# Changing side chains on a minibinder for a Streptomyces protein

The target was a glycosyltransferase 2-like domain-containing protein from Streptomyces.

Target sequence: MVMDANETETRGSGTAGPDAAEPDVSIVIGAYEAMPYLIRCLESVEEQTLAADRMEIVAVDDGSTDGTGEYLDSFAARTAIPMRVVHQANSGGPSGPRNVGLGLARGRYVFFLDADDYFGPEALERMVAMGDRAGTDVVLGKIVGVNRGAAKSMWKETVERADLYRSNVKFTLSAQKLFRRALLQRLGMSFDEKLRTGEDALFTMEAYLRGAASPSWRTTPATTSWAGTTAST

Starting minibinder: VSEELKEEIMEIIVDSFGIILGRVTKDFREGRLTEAELNAYIDRQLARMRQLLVLMNAEDEEDAKRKVEEIKGKTADLLKELAAQ

Here is the predicted structure of the unmutated complex.
């Protein structure tokens, strides 16, 4: 018999009691050795024009030793955003913490935010509004930076750590998108924890294709082109 | 593996897989495929994508090249099959 002990270490600052309204979006942040980048990442979530009570943060510290876990706890204790923090032994990649966060998410939508990236101020409000207006299961938003110069700097660092695959597929198929949670649950989707590269591309491709293909969803195809130009800043 | 092989893998994933899945999705919406047939195409394509992603980190260049060529051939065969419909 396997017991799930990690939930006993969940920490929260918000008012996520039984009577709390369902959030519009769950921001799932898997973090491993994410300092100092995590500071700007979390500040960008606080800076969102979407009201704090319409979002939640689910952060998973994947066995960090550089102060990442401590920063998450400190942030959770002071933020107005409902927030859950999970601490776990290192799983060996981003899939583990993302899958844990997905399992805890309560929002109508889920967004997987890399701990070394950040939102433009209106990103979540615009993406949620588009998902609601269009009735789509996947909304593409460009997450890099708030200004073209700043976005280029942060995204350049990520691209420089990856090869040619990263520059083409990650921009198109990254998991940093708004997903309707009910779709992910119905399909039983998770990130492939055995993949070392491209787990986000595989996840995103599956969500696109099975969401668009399922008659029970009555879904339109994913609407990706307009969101890529309006989500940053 | 080499940058050249990684680039070839990316081209298969981005260009060829997108074309295949766009065609089968259209055929499903237009009633030429059953849901079971559509899901079989999706399952096959996702499995091939996974195989290619594993090869991005392979150490044996010659073995990886051979496996990429096998997948590329299967992808080309599927494109021919879809065009004949």
């Amino acid at each position: 018999m396997v017991m799930d002990a990690n939930e006993t270490e969940t920490r929260g600052s918000g008012t996520a009691g039984p009577d709390a309204a369902e959030p519009d979006v769950s921001i799932v942040i898997g973090a491993y050795e994410a300092m100092p980048y995590l500071i700007r990442c979390l500040e960008s979530v606080e800076e969102q024009t979407l009201a704090a009570d319409r979002m939640e943060i689910v952060a998973v510290d994947d066995g960090s030793t550089d102060g990442t876990g401590e920063y998450l706890d400190s942030f959770a204790a002071r933020t107005a955003i409902p927030m859950r923090v999970v601490h776990q032994a290192n799983s060996g990649g981003p899939s583990g913490p993302r899958n844990v966060g997905l399992g805890l998410a309560r929002g109508r939508y889920v967004f997987f935010l890399d701990a070394d990236d950040y939102f433009g101020p209106e990103a979540l409000e615009r993406m949620v509004a588009m998902g609601d207006r269009a009735g789509t299961d996947v909304v593409l938003g460009k997450i890099v930076g708030v200004n073209r110069g700043a976005a280029k700097s942060m995204w350049k660092e990520t691209v420089e750590r990856a090869d040619l695959y990263r520059s083409n597929v990650k921009f198109t198929l990254s998991a940093q998108k708004l997903f309707r949670r009910a779709l992910l649950q119905r399909l039983g989707m998770s990130f492939d924890e055995k993949l070392r590269t491209g787990e986000d591309a595989l996840f995103t491709m599956e969500a696109y294709l099975r969401g668009a293909a399922s008659p029970s969803w009555r879904t339109t195809p994913a609407t990706t082109s307009w969101a890529g130009t309006t989500a940053s800043t | 593996v080499s940058e050249e092989l990684k680039e070839e893998i990316m081209e298969i994933i981005v260009d060829s897989f997108g074309i295949i899945l766009g065609r089968v999705t259209k055929d499903f919406r237009e009633g030429r495929l059953t849901e079971a047939e559509l899901n079989a195409y999706i399952d096959r394509q996702l499995a091939r994508m996974r195989q290619l992603l594993v090869l991005m980190n392979a150490e044996d260049e010659e073995d990886a090249k051979r496996k990429v060529e096998e997948i590329k051939g299967k992808t080309a065969d599927l494109l021919k099959e879809l065009a004949a419909q």

All structures and binding effects described here were computed, and none was measured.

## Leucine 21 to isoleucine, phenylalanine 28 to tyrosine, arginine 50 to tyrosine

Predicted affinity hardly moved, so the starting design remained the running best. On the binder's first helix, Ile21 met the target's Leu209 as leucine had, and position 28 stayed at the fringe. On the second helix, Tyr50 gave up a salt bridge to the target's Asp192 but lay against its Leu195. Hydrophobic contact may have made up for the lost charge pair.

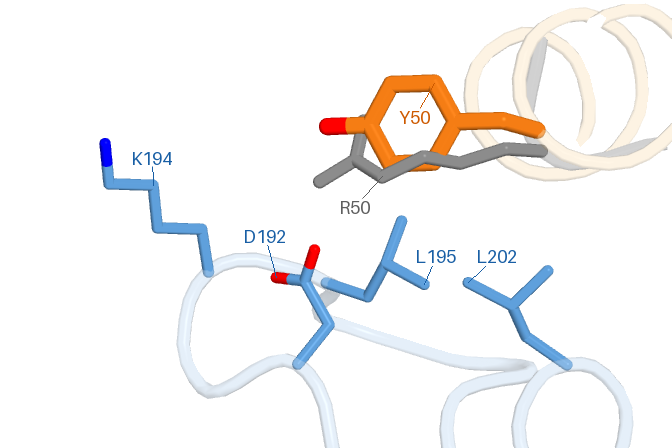
Arginine 50 to tyrosine near the target's Asp192, Leu195 and Leu202, with the old side chain gray, the new one orange and target residues blue. The close-ups each come from a single predicted structure, whose polar contacts are dashed; a bond that most other predictions lack is treated as absent in the text.

## Leucine 53 to phenylalanine, asparagine 57 to alanine, glutamate 59 to aspartate

Predicted affinity was higher, and this variant became the running best. Leu53, on the second helix, had touched the target's Leu195 and Gly198; the broader ring spread across Thr197, Gly198, Ala201 and Met205. Ala57 traded a hydrogen bond to the target's Thr197 for contact with Arg196, while loop position 59 stayed clear. The binder also shifted, bringing its Phe17 against the target's Tyr208 and Leu209, so no single change could claim the gain.

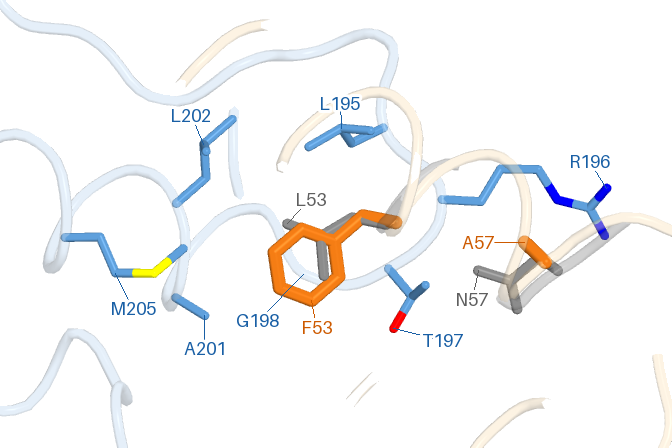
Leucine 53 to phenylalanine and asparagine 57 to alanine near the target's Arg196, Thr197 and Gly198, with the old binder laid onto the new pose.

## Isoleucine 42 to glutamate, phenylalanine 53 to methionine

This pair was expected to hurt badly and was dropped. Glu42, on the second helix, formed a salt bridge with the target's Arg210 but lost isoleucine's hydrophobic contact with Leu209. Met53 reached only the target's Leu195 and Gly198, and the binder's first helix lost contacts as the pose moved. The new charge pair apparently could not repay these losses.

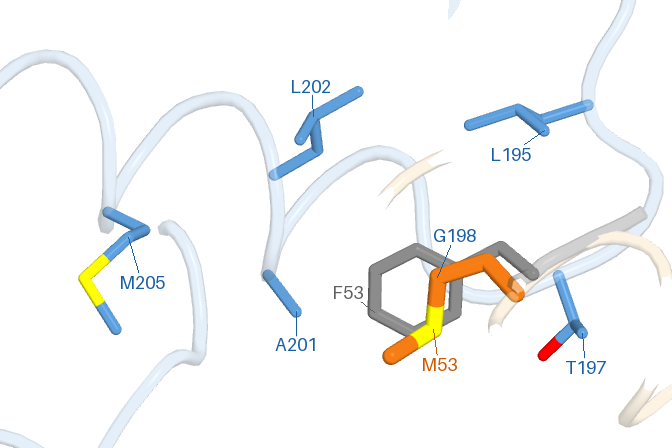
Phenylalanine 53 to methionine beside the target's Leu195, Gly198 and Ala201.

## Glycine 22 to tryptophan, arginine 29 to serine, aspartate 43 to tryptophan

Predicted affinity fell far below the running best. The variant could not be placed reliably on the target, leaving the cause uncertain. The binder's Gly22 and Arg29, on the first helix, had made no lasting contact. Its Asp43, on the second, had formed a salt bridge with the target's Arg210, which tryptophan could not replace.

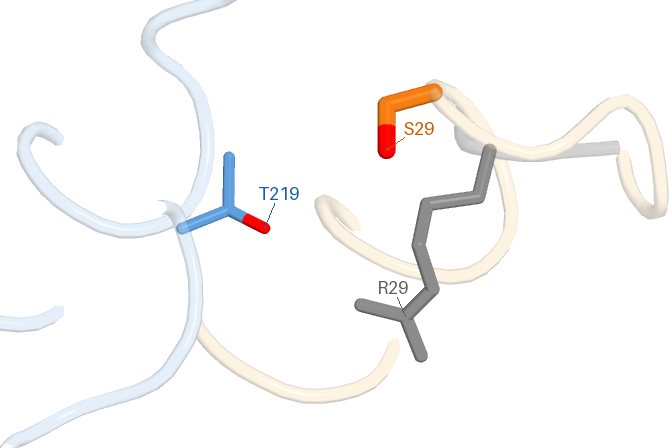
Arginine 29 to serine near the target's Thr219, with the variant laid onto the earlier design's pose.

## Aspartate 15 to glutamate, arginine 29 to glutamate, arginine 50 to glutamate

These changes, too, were expected to hurt greatly and were discarded. No trustworthy pose emerged. Of the binder residues changed, only Arg50 had steadily engaged the target, and a glutamate there would plausibly repel its former partner, Asp192.

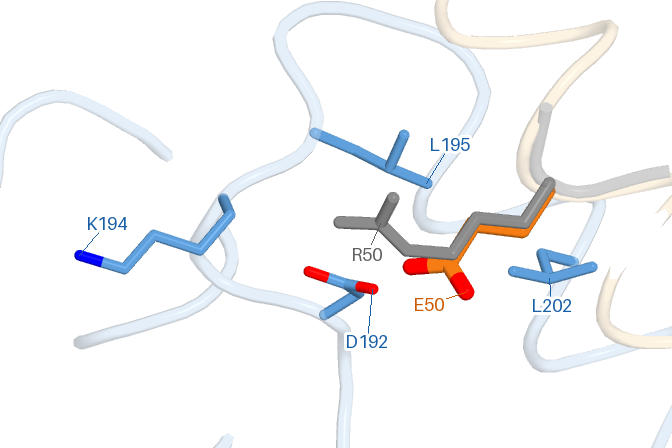
Arginine 50 to glutamate near the target's Asp192 and Lys194, with the variant laid onto the earlier design's pose.

## Leucine 21 to methionine, leucine 38 to phenylalanine, arginine 50 to isoleucine

The variant had much lower predicted affinity and was set aside. Its original residues had touched the target's Leu209 from position 21, Ala213 from position 38 on the second helix, and Asp192, Leu195 and Leu202 from position 50. The binder now sat differently, with none of the replacements in steady contact, and which change displaced it was unclear.

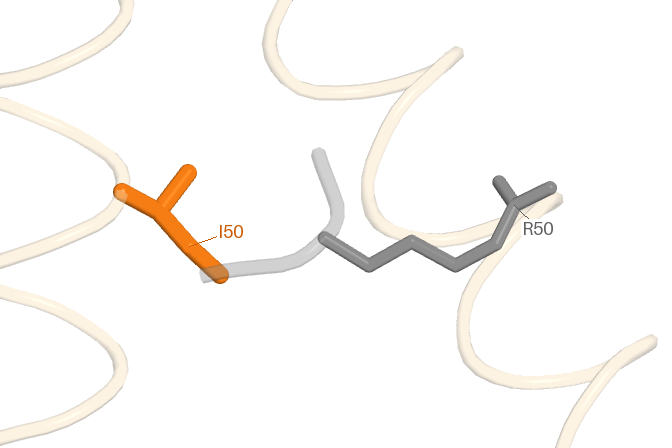
Arginine 50 to isoleucine, with the old binder laid onto the new pose and no target residue close enough to draw.

## Threonine 25 to serine, phenylalanine 28 to arginine

Together, these first-helix changes were expected to help, and both entered the running best. Phe28 had rested on the target's Ala213. Arginine instead hydrogen-bonded to the backbone of Leu209 and lay along Arg210, while the binder's position 25 lost its faint touch on the target's Ala212. A long hydrogen-bond donor may have suited the backbone carbonyls at this helix end, though the pose also shifted.

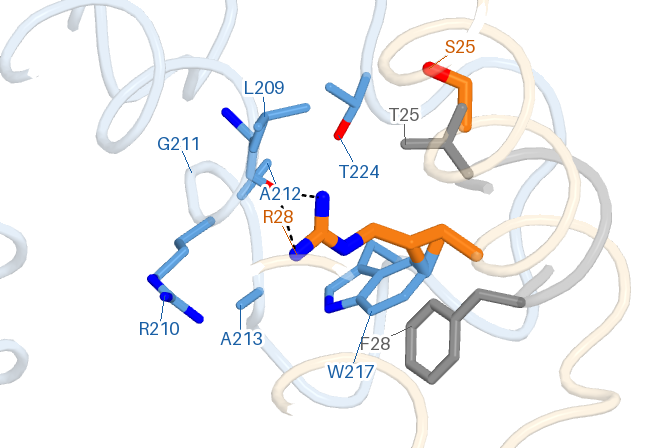
Phenylalanine 28 to arginine and threonine 25 to serine near the target's Leu209, Arg210 and Ala213, with the old binder laid onto the new pose.

## Valine 14 to threonine, glycine 18 to glutamate, leucine 21 to proline

Predicted affinity was lower, and the running best stood. The binder's Val14 had nestled against the target's Tyr165 and Val169, which the more polar threonine no longer did. Glu18, like glycine, found no partner. Pro21 still touched the target's Leu209, but proline lacks the backbone hydrogen a helix needs. It may have distorted the binder's first helix, where Phe17 lost its hold on that same leucine.

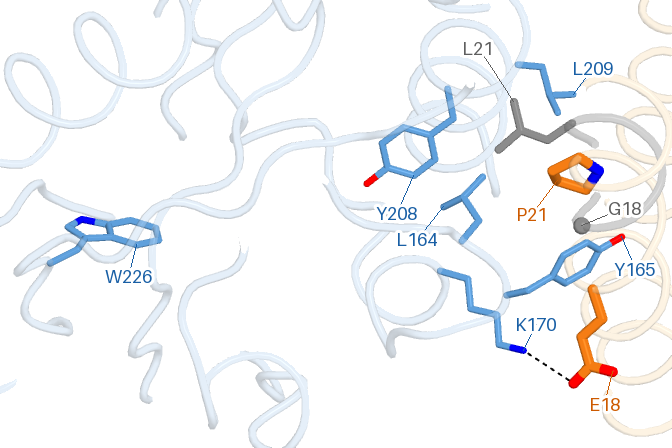
Leucine 21 to proline and glycine 18 to glutamate near the target's Tyr165, Tyr208 and Leu209.

## Phenylalanine 17 to methionine, isoleucine 20 to phenylalanine, leucine 46 to valine

The expected effect was about neutral, and nothing was kept. On the first helix, Met17 lost the target's Leu173 but retained Met205, Tyr208 and Leu209, and Phe20 stayed on Leu209. On the second, the shorter Val46 kept only the target's Glu206, letting go of Met205 and Leu209. With a shift in pose, this patch seemed to tolerate different hydrophobic shapes.

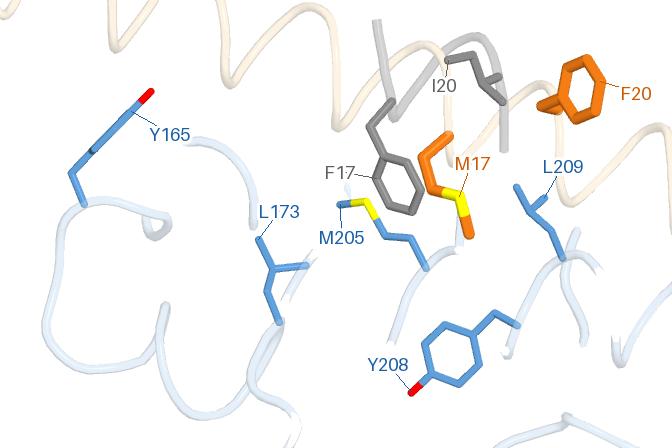
Phenylalanine 17 to methionine and isoleucine 20 to phenylalanine beside the target's Leu173, Met205, Tyr208 and Leu209.

## Arginine 23 to glutamate, glutamine 45 to phenylalanine, lysine 74 to glutamate

Predicted affinity rose, making this variant the running best. Gln45, on the second helix, had made no steady contact, whereas phenylalanine settled against the target's Leu209. Covering more of that hydrophobic side chain was a plausible gain. The glutamates on the binder's first and third helices stayed off the target, but they made the binder more negative and may also have contributed.

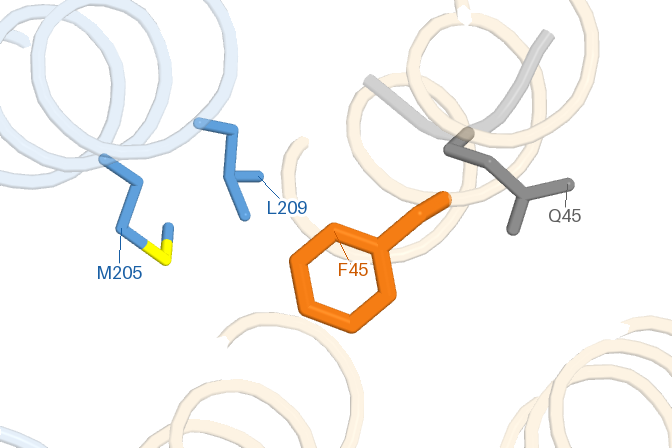
Glutamine 45 to phenylalanine beside the target's Met205 and Leu209.

## Phenylalanine 17 to glutamine, arginine 50 to aspartate

A steep drop in predicted affinity ruled this pair out. Phe17 had spanned the target's Leu173, Met205, Tyr208 and Leu209, but polar glutamine kept only Met205. Asp50 put a negative charge near the target's Asp192, where arginine had made a salt bridge. Lost hydrophobic contact and charge repulsion could each have been costly.

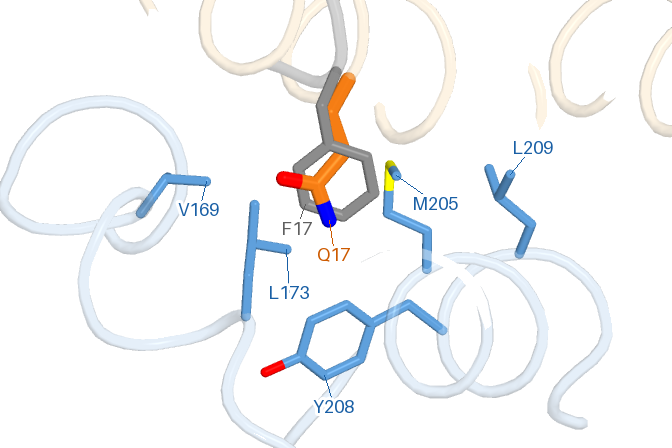
Phenylalanine 17 to glutamine near the target's Leu173, Met205, Tyr208 and Leu209.

## Isoleucine 20 to methionine, aspartate 27 to histidine

These changes were expected neither to help nor to hurt, and were left behind. Met20 covered the target's Leu209 as isoleucine had, and position 27, also on the first helix, stayed out of contact. Hydrophobic character seemed to matter more than exact shape at position 20.

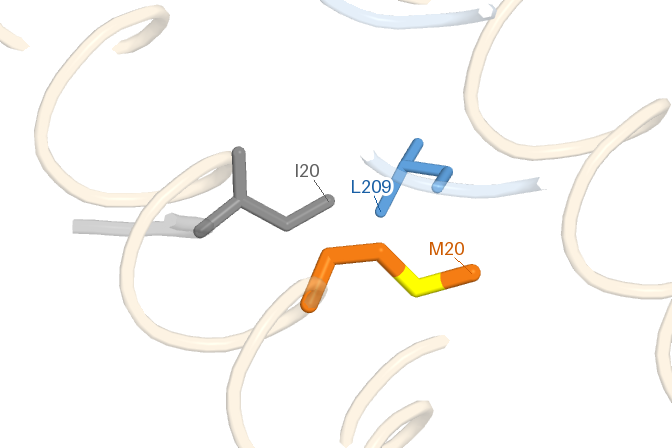
Isoleucine 20 to methionine beside the target's Leu209.

## Arginine 28 to lysine, arginine 50 to lysine, phenylalanine 53 to leucine

Predicted affinity stayed about level, as did the running best's standing. Lys28 hydrogen-bonded to the target's backbone at Gly211 instead of Leu209 and Ala212, and Lys50 preserved the salt bridge to Asp192. Leu53 returned to the target's Leu195 and Gly198. The ring at position 53 was therefore dispensable in this setting, a caution against crediting it alone for the earlier gain.

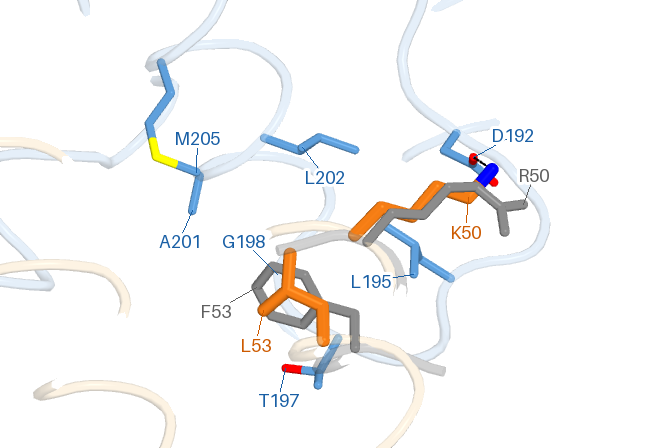
Phenylalanine 53 to leucine and arginine 50 to lysine near the target's Asp192, Leu195, Gly198 and Leu202.

## Serine 25 to valine, isoleucine 42 to glutamine, phenylalanine 53 to asparagine

This combination was expected to hurt and was not adopted. Val25 merely grazed the target's Ser214. Gln42 kept isoleucine's contacts with the target's Leu209 and Arg210 and added hydrogen bonds to both. Asn53 held only Gly198, leaving the target's Thr197, Ala201 and Leu202. Making these hydrophobic positions polar probably cost more than the hydrogen bonds returned.

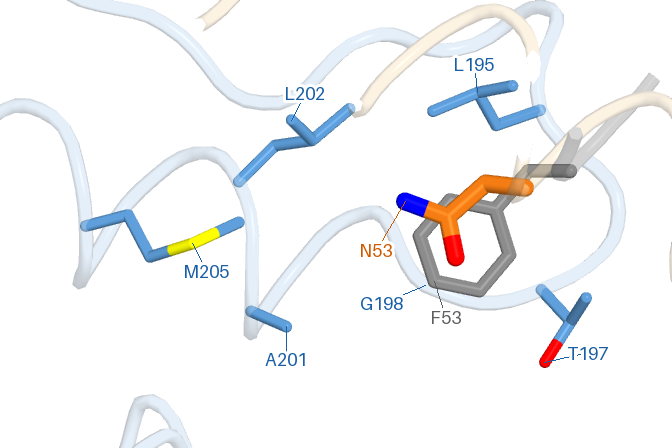
Phenylalanine 53 to asparagine near the target's Thr197, Gly198, Ala201 and Leu202.

## Serine 25 to valine, alanine 57 to serine

Predicted affinity was essentially unchanged, and the running best stayed. Val25, like serine, made no steady contact, and Ser57 rested against the target's Arg196 as alanine had. Valine's apparent harmlessness here suggested that the previous variant's loss came from position 42, position 53 or both.

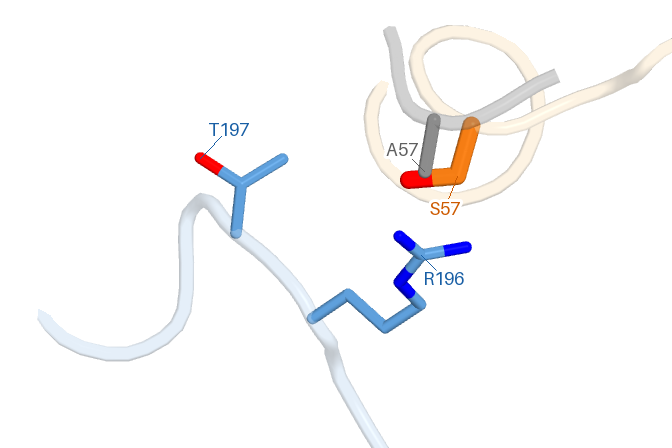
Alanine 57 to serine beside the target's Arg196 and Thr197.

## The overall best design

The best design carried Glu23, Ser25, Arg28, Phe45, Phe53, Ala57, Asp59 and Glu74. Its predicted affinity was far higher than the start's, and its interface was modelled with confidence.

Final sequence: VSEELKEEIMEIIVDSFGIILGEVSKDRREGRLTEAELNAYIDRFLARMRQLFVLMAADDEEDAKRKVEEIKGETADLLKELAAQ

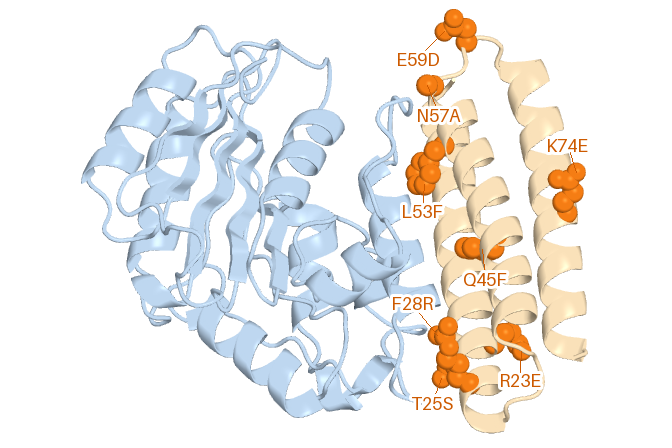
The whole final complex, with the target pale blue, the binder pale orange and side chains that differ from the start as orange spheres.

## What this target wanted from a binder

The predictions favored hydrophobic cover for the target's Met205, Tyr208 and Leu209, supplied by binder positions 13, 17, 20, 21, 42, 45 and 49. Phenylalanine or methionine served at 17, and several hydrophobic shapes fitted at 20. Near the target's Gly198, binder position 53 did well with phenylalanine or leucine, and a small residue sufficed at 57.

Around that core, the favored designs had matching polar partners. Arginine or lysine at binder position 50 faced the target's Asp192, although a tyrosine variant was tolerated. The binder's Asn39 and Asp43 met the target's Arg210, and arginine or lysine at 28 reached the nearby target backbone.

The predictions disfavored variants with an acid at binder position 50, polar residues at 17, 42 or 53, proline at 21, or tryptophan replacing Asp43. Each came alongside other changes, so these remained inferences. In the models, a new salt bridge or hydrogen bond did not rescue variants that gave up hydrophobic contact at the core.